Target, dodecin from Microvirga: MSIVKMVELSSQSTSSWEDATRQAVERASQSLRNIRSVWVKEFEAVVENEQVTQFRVVLKVAFQLEEGTSARSTRSMGSEEIQGLE

Starting design, a 72-residue minibinder: GPPQRLRITRRRRGEGGERVLTATLAVPYDDPEDVERLKRADRLLRLYVEAFADEEDADAEVPLEAALARLQ

Backbone model:
């Protein structure tokens, strides 16, 4: 059985969006196993006096639940498994 | 390569208070090449935000190419 779950995380940094992203991924890696993909969905800047004071990101993390053996494509012989397996 | 869209959404601003600028740009971050892509996006977004940090109330979607043109 192979189920991929998506979570959204937000993080912020006073230094950069890159730093905020790295912190979020590090925390996700400590709590989640079998991470399959990560991407930044949104970037936000909190601006005061023409200066960015907080660099915020919203990430999406996809990870596979415990029985993650489908990493080798269990039966992905063509397109049939796309339709509704999830 | 194919262009990505940078959507800037400004949330109101308080006089003398904070402003929140939101950019929607999908950036993968799950392999080493994506780290460089994220660094480039970070630099561009920082320049964009700094260049437009004092711009009046504008809540508009800006294509990436147009945003880069305004930085020149």
């Amino acid at each position: 059985m192979s189920i991929v779950k998506m979570v959204e995380l937000s993080s912020q940094s006073t230094s950069s969006w890159e730093d905020a992203t790295r912190q979020a991924v590090e925390r996700a890696s400590q709590s989640l196993r079998n991470i399959r993909s990560v991407w930044v969905k949104e970037f936000e800047a909190v601006v005061e006096n023409e200066q960015v004071t907080q660099f915020r990101v919203v990430l999406k993390v996809a990870f596979q639940l415990e029985e993650g053996t489908s990493a080798r494509s269990t039966r992905s012989m063509g397109s049939e498994e796309i339709q509704g397996l999830e | 390569g194919p262009p990505q869209r940078l959507r800037i959404t400004r949330r109101r601003r308080g006089e003398g208070g904070e402003r929140v600028l939101t950019a929607t740009l999908a950036v993968p971050y799950d392999d080493p090449e994506d780290v460089e892509r994220l660094k480039r996006a970070d630099r561009l977004l920082r320049l964009y935000v700094e260049a437009f940090a004092d711009e009046e109330d504008a809540d508009a979607e800006v294509p990436l190419e147009a945003a880069l043109a305004r930085l020149q």

The site centres on a target strand running from R36 to E48, which pairs with the binder's second strand through backbone hydrogen bonds. Beside it, the binder's first helix lies against target W17, F43 and F55. All structures and binding changes here are computed rather than measured, reflecting how a model rates each variant's interface.

## Candidate 1

What happens with A23Y/D30Q, in the binder's pairing strand and the following loop? The pair is predicted to boost binding greatly and becomes the parent sequence. Position 23 keeps its backbone hydrogen bond to target F43. Glutamine, longer than aspartate, still touches target S37 and adds a hydrogen bond to the R36 backbone. Either mutation could be responsible.

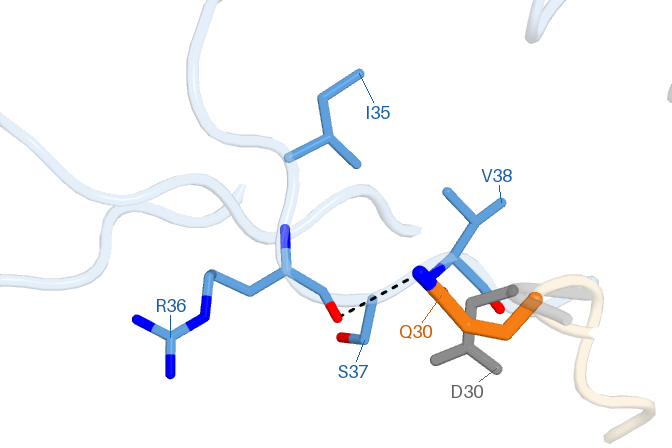
D30Q near target R36 and S37, with the old side chain gray, the new one orange and target residues blue. Throughout, dashed lines are the polar contacts of just the one model drawn; some don't hold up in repeat predictions, and the text doesn't count them.

## Candidate 2

How does P28D/Q30T fare, where strand meets loop? It is predicted to diminish binding sharply, and the binder cannot be placed reliably. Proline only grazes target V38 and W39 but may stiffen the chain, while threonine may fall short of target R36.

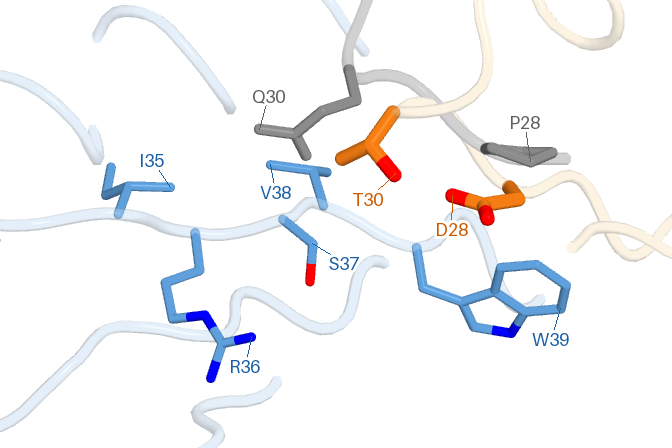
P28D/Q30T beside target R36, S37, V38 and W39.

## Candidate 3

What about V20F/R46H, in the strand and helix respectively? Predicted binding diminishes greatly, leaving the pose uncertain. In the parent sequence, V20 rests against target E44 and R46 against target F55. Phenylalanine may crowd the strand, or histidine may lack arginine's reach.

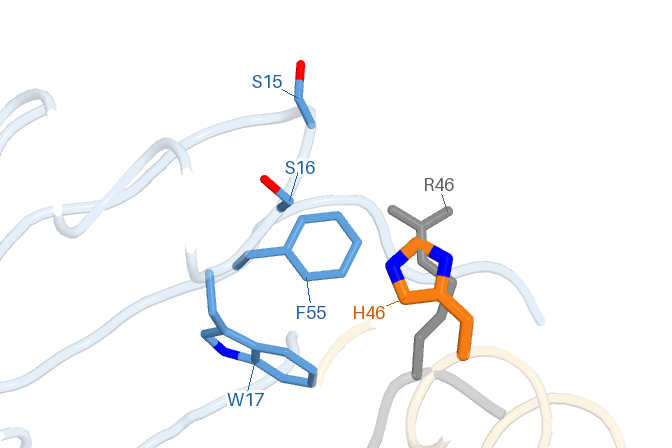
R46H near target S15, W17 and F55.

## Candidate 4

And Q30P alone in the loop? Modelled binding is greatly diminished, with no dependable pose. Proline cannot reproduce glutamine's hydrogen bond to target R36, and its ring may distort the loop beside target S37.

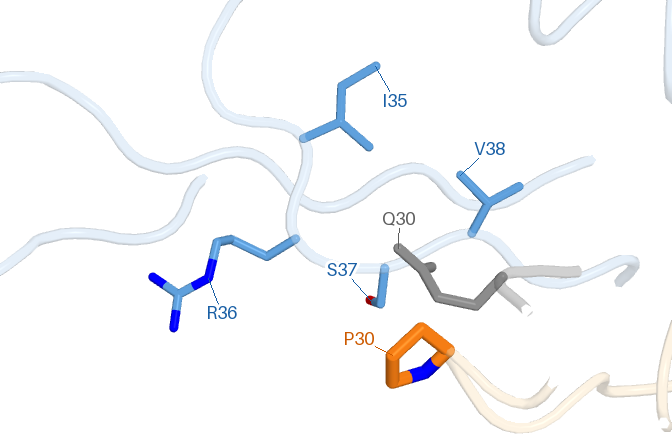
Q30P overlaid on the parent's pose, near target R36 and S37.

## Candidate 5

Where does T22V/Q30A, in strand and loop, leave the design? It is expected to diminish binding. Valine keeps threonine's contacts with target E42 and E44, whereas alanine loses glamutine's hold on target R36 and S37. That loss is a plausible cause, though the mutations are not separated.

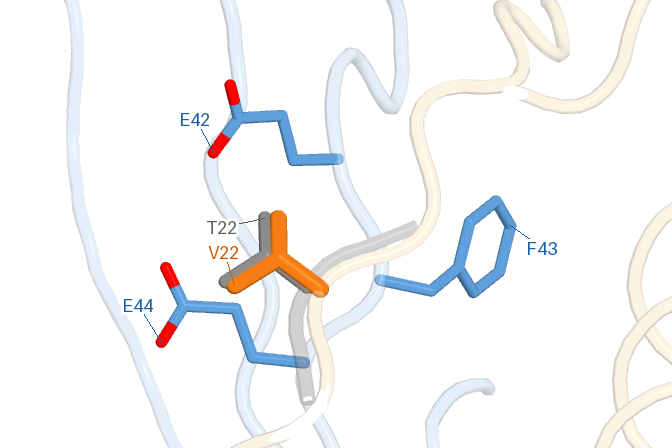
T22V beside target E42 and E44.

## Candidate 6

How does the helix respond to L45M/E50S? Computed binding diminishes. Methionine touches target W17 and F43 as leucine does, but its flexible chain may fit less snugly. Serine also gives up the contact that binder E50 makes with target Q51, so either change could matter.

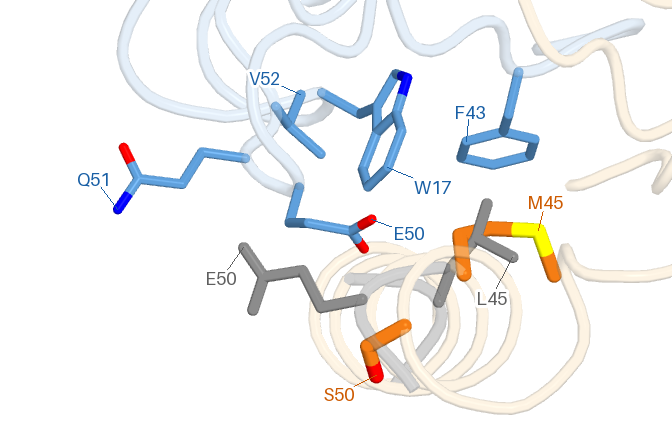
L45M/E50S near target W17, F43 and Q51.

## Candidate 7

What follows from V27D/D42S, in strand and helix? The model predicts severely diminished binding and finds no trustworthy placement. V27 pairs with the backbone of target V40 and lies against F43, where burying a charge is probably costly. Serine may also lose the hydrogen bond from D42 to the backbone of target W17.

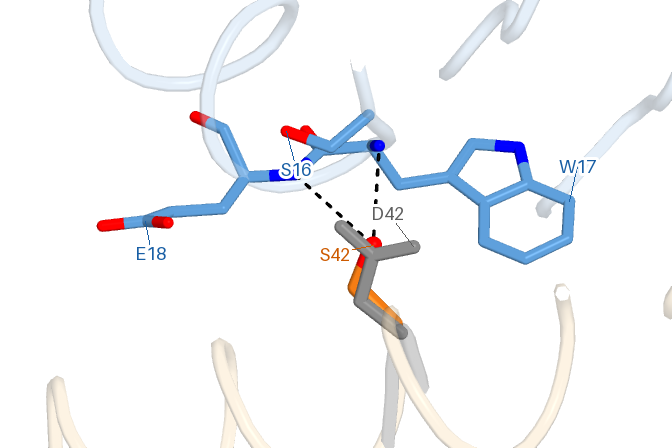
D42S beside target S16, W17 and E18.

## Candidate 8

What does E18K/T22V do, with a charge reversal just before the strand? It greatly diminishes predicted binding, and the pose becomes unreliable. Binder E18 touches target V46 and E48, so lysine might have relieved repulsion from E48, and valine preserves the contacts of T22 in candidate 5. The contacts do not explain this result.

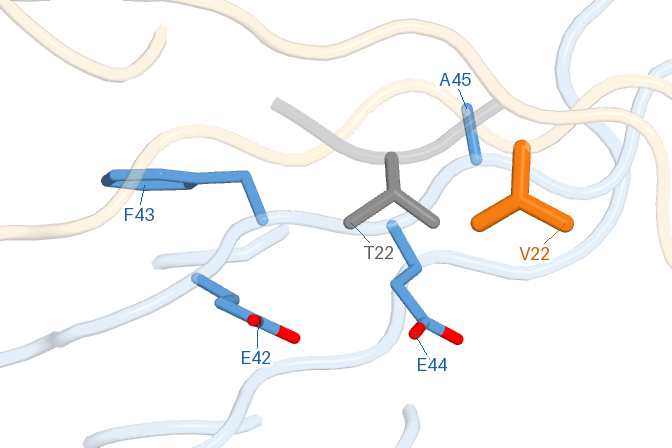
T22V overlaid on the parent's pose, near target E42 and E44.

## Candidate 9

How does the loop take Y29Q? Expected binding diminishes steeply, with no clear docking position. Tyrosine lies against T21 and V25 on the target's helix and against V38, with which it also shares a backbone hydrogen bond. Glutamine probably cannot replace that broad aromatic surface.

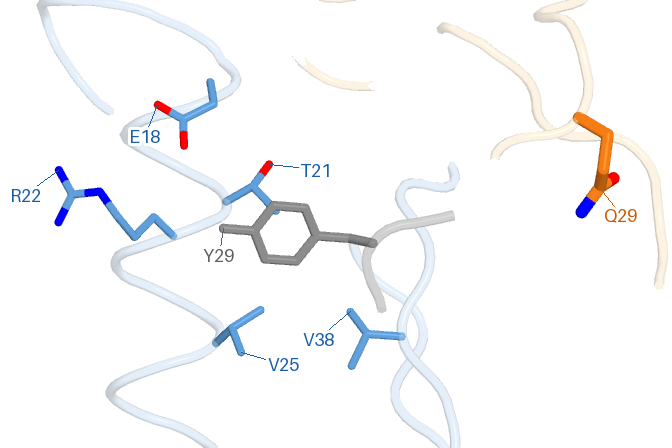
Y29Q overlaid on the parent's pose, near target T21, V25 and V38.

## Candidate 10

What comes of R46V in the helix? This mutation is predicted to diminish binding heavily and leaves the complex uncertain. Arginine's long chain reaches target F55. Valine is probably too short for that, and its branched shape is less suited to a helix.

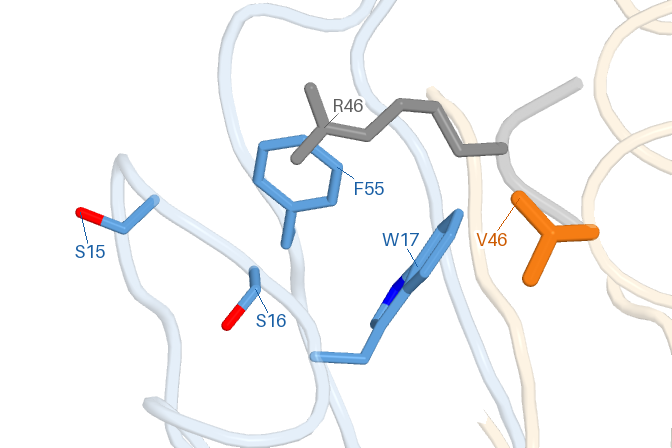
R46V overlaid on the parent's pose, near target W17 and F55.

## Candidate 11

What if the strand carries larger side chains, with T24Y/A26I? Modelled binding diminishes drastically, and no reliable pose emerges. T24 only brushes target K41 and E42, while A26 sits against target W39. Extra bulk at either position may hinder strand pairing.

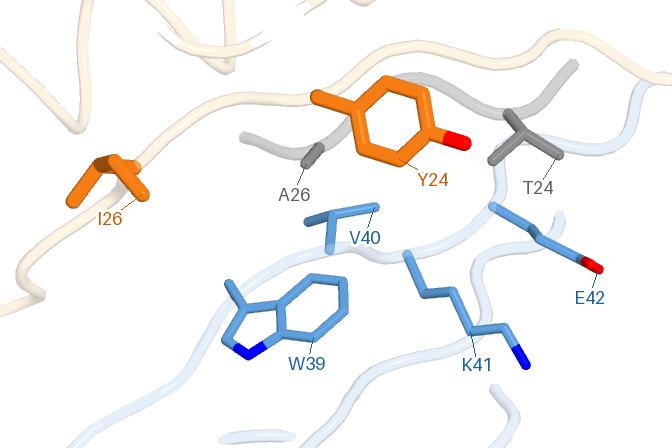
T24Y/A26I overlaid on the parent's pose, near target W39, K41 and E42.

## Candidate 12

How does Y23N, midway along the strand, compare? The prediction is for greatly diminished binding, without a settled placement. Tyrosine's hydrogen bond to target F43 uses the backbone, which asparagine also offers, so that contact does not explain the loss. Asparagine's weaker preference for strands may contribute.

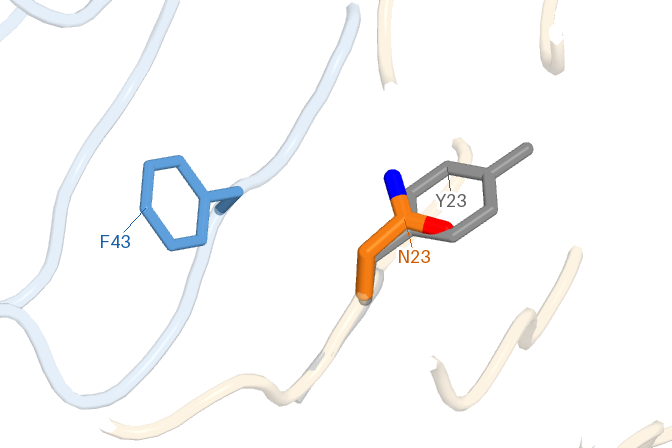
Y23N beside target F43.

## Candidate 13

What is the effect of an aromatic ring in the helix, through L45F? Computed binding diminishes sharply, and the pose is doubtful. Leucine fits against target W17 and F43, where a rigid ring may be too large. Together with candidate 6, this suggests that shape matters as well as hydrophobicity.

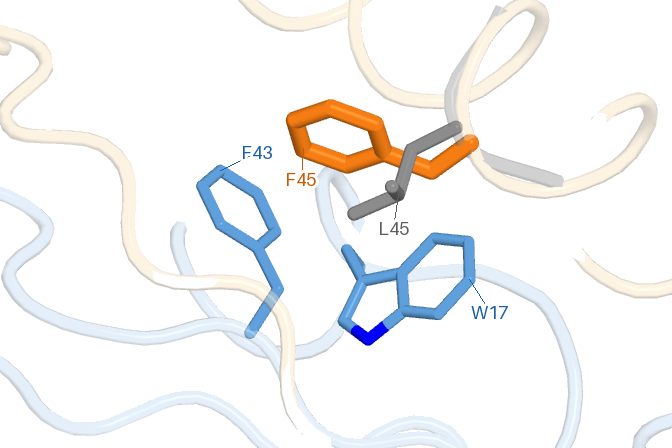
L45F near target W17 and F43.

## Candidate 14

And V27R, toward the strand's end? It is expected to diminish binding greatly, with no credible pose. Valine pairs with target V40 and offers a compact nonpolar surface to F43. Arginine, like aspartate in candidate 7, probably brings charge to a place that cannot accommodate it.

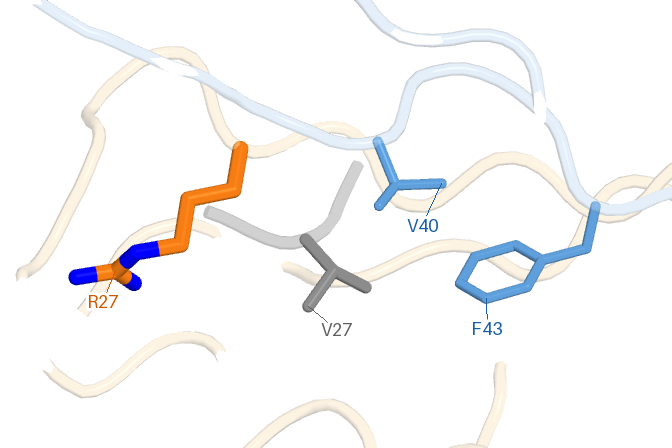
V27R overlaid on the parent's pose, near target V40 and F43.

## Candidate 15

What happens when Y23A restores the strand's original alanine? Predicted binding diminishes greatly. The backbone hydrogen bond to target F43 survives, and binder D54 no longer sits near the like charge of target E50, so the contacts offer no explanation. Still, tyrosine evidently matters in this parent sequence, perhaps by supporting the strand.

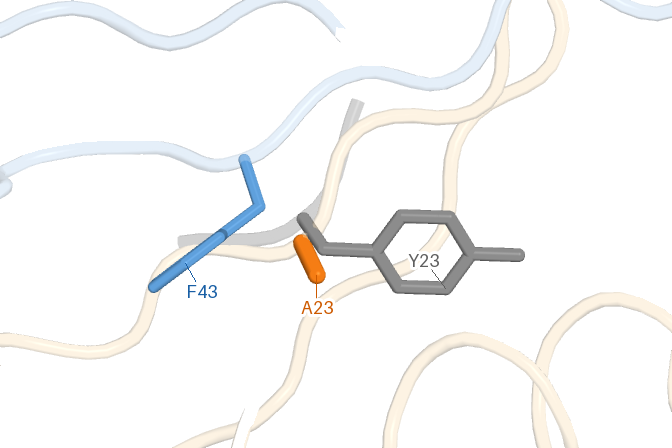
Y23A beside target F43.

## Candidate 16

How does L21S/R46V, in strand and helix, turn out? The pair strongly diminishes modelled binding, and the binder's position is unresolved. L21 pairs with the backbone of target A45 and touches V47, a nonpolar contact that serine would probably weaken. R46V, facing target F55, causes a large loss alone, so serine's share is unknown.

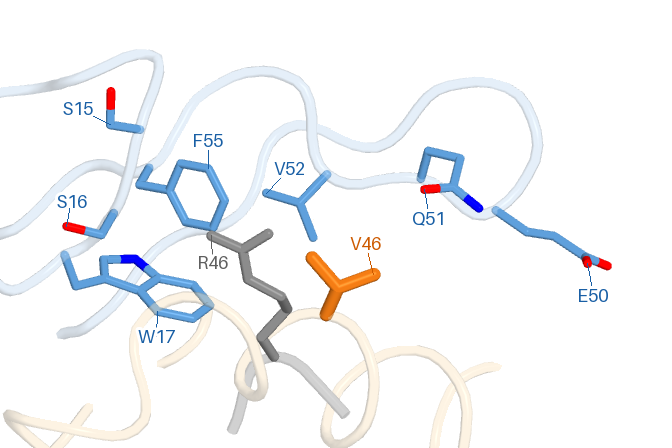
R46V overlaid on the parent's pose, near target W17, V52 and F55.

## Candidate 17

What does A41I do in the helix? It is predicted to boost binding and joins the parent sequence. Alanine makes no lasting contact with the target, while isoleucine just reaches target F43 and may fill space between the binder's helix and strand. Elsewhere, binder Y29 stops packing against target V38, and binder D54 is no longer near the like-charged target E50.

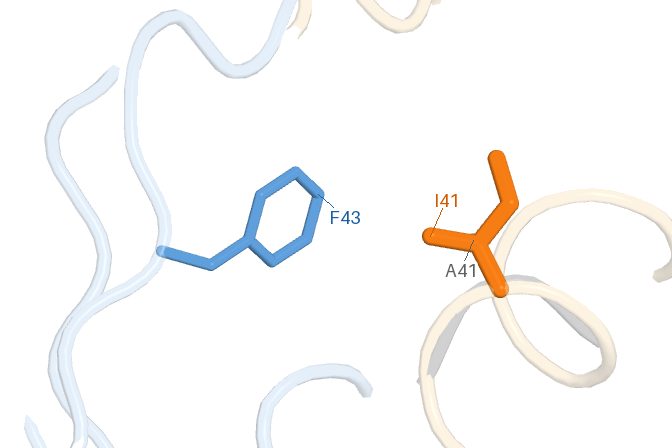
A41I near target F43.

## Candidate 18

What about Y23A/F52E, in the strand and helix of this new parent sequence? Predicted binding gets a boost, and both mutations are carried forward. Alanine keeps the backbone hydrogen bond to target F43 but loses tyrosine's packing there, and binder T22 loses touch with target E44. Neither residue at position 52 steadily contacts the target, so the contacts leave the gain unexplained. The contrast with candidate 15 suggests that I41, E52 or both change what position 23 needs.

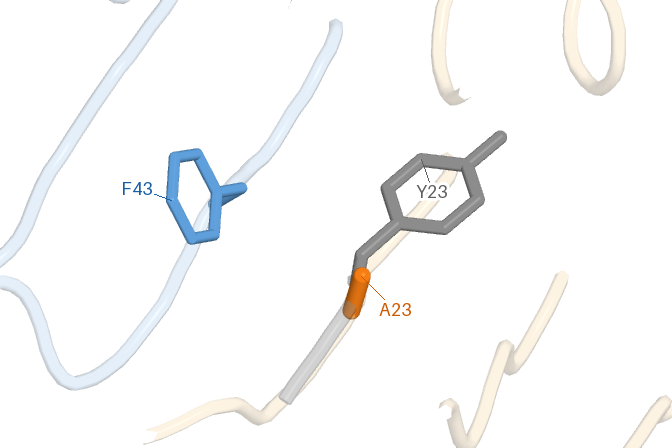
Y23A next to target F43.

## Candidate 19

How does A23M/Y29D fare, in strand and loop? Computed binding is greatly diminished, with no reliable pose. In the parent sequence, Y29 lies against target T21, R22 and V25 and hydrogen bonds to target E18 and the V38 backbone. Aspartate removes the ring and may repel that glutamate. Methionine, opposite target F43, could also contribute.

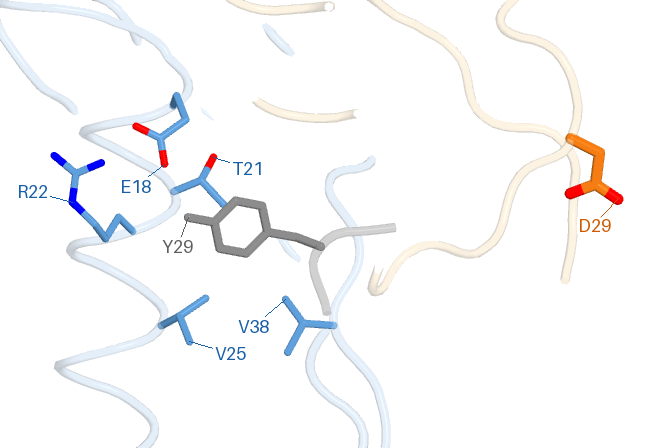
Y29D overlaid on the parent's pose, near target E18, T21, R22 and V25.

## What the target wants

The best design overall is candidate 18, which carries D30Q/A41I/F52E and is predicted to bind far better than the start.

Its sequence: GPPQRLRITRRRRGEGGERVLTATLAVPYQDPEDVERLKRIDRLLRLYVEAEADEEDADAEVPLEAALARLQ

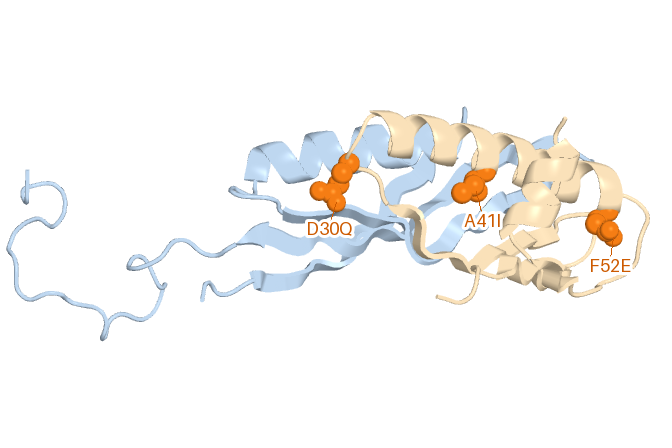
The final complex, with the target pale blue, the binder pale orange and side chains that differ from the start as orange spheres.

The predictions favor a binder whose backbone, from R19 to Y29, pairs along the target strand from V47 to V38. They favor a compact nonpolar valine at binder position 27 against target F43, an aromatic tyrosine at 29 against the target's helix, and a glutamine at 30 that reaches the backbone of target R36.

In the binder's helix, they favor isoleucine at 41, leucine at 45 against target W17 and F43, and a long arginine at 46 beside target F55. Binder D42 hydrogen bonds to the backbone of target W17, though it is never changed alone.

The predictions argue against charge at binder position 27, smaller polar residues at 29, proline at 30, a ring at 45 and shorter side chains at 46. Adding bulk at 24 and 26 together is also disfavored. Position 23 depends on the rest of the binder, so a mutation there needs judging again whenever the parent sequence changes.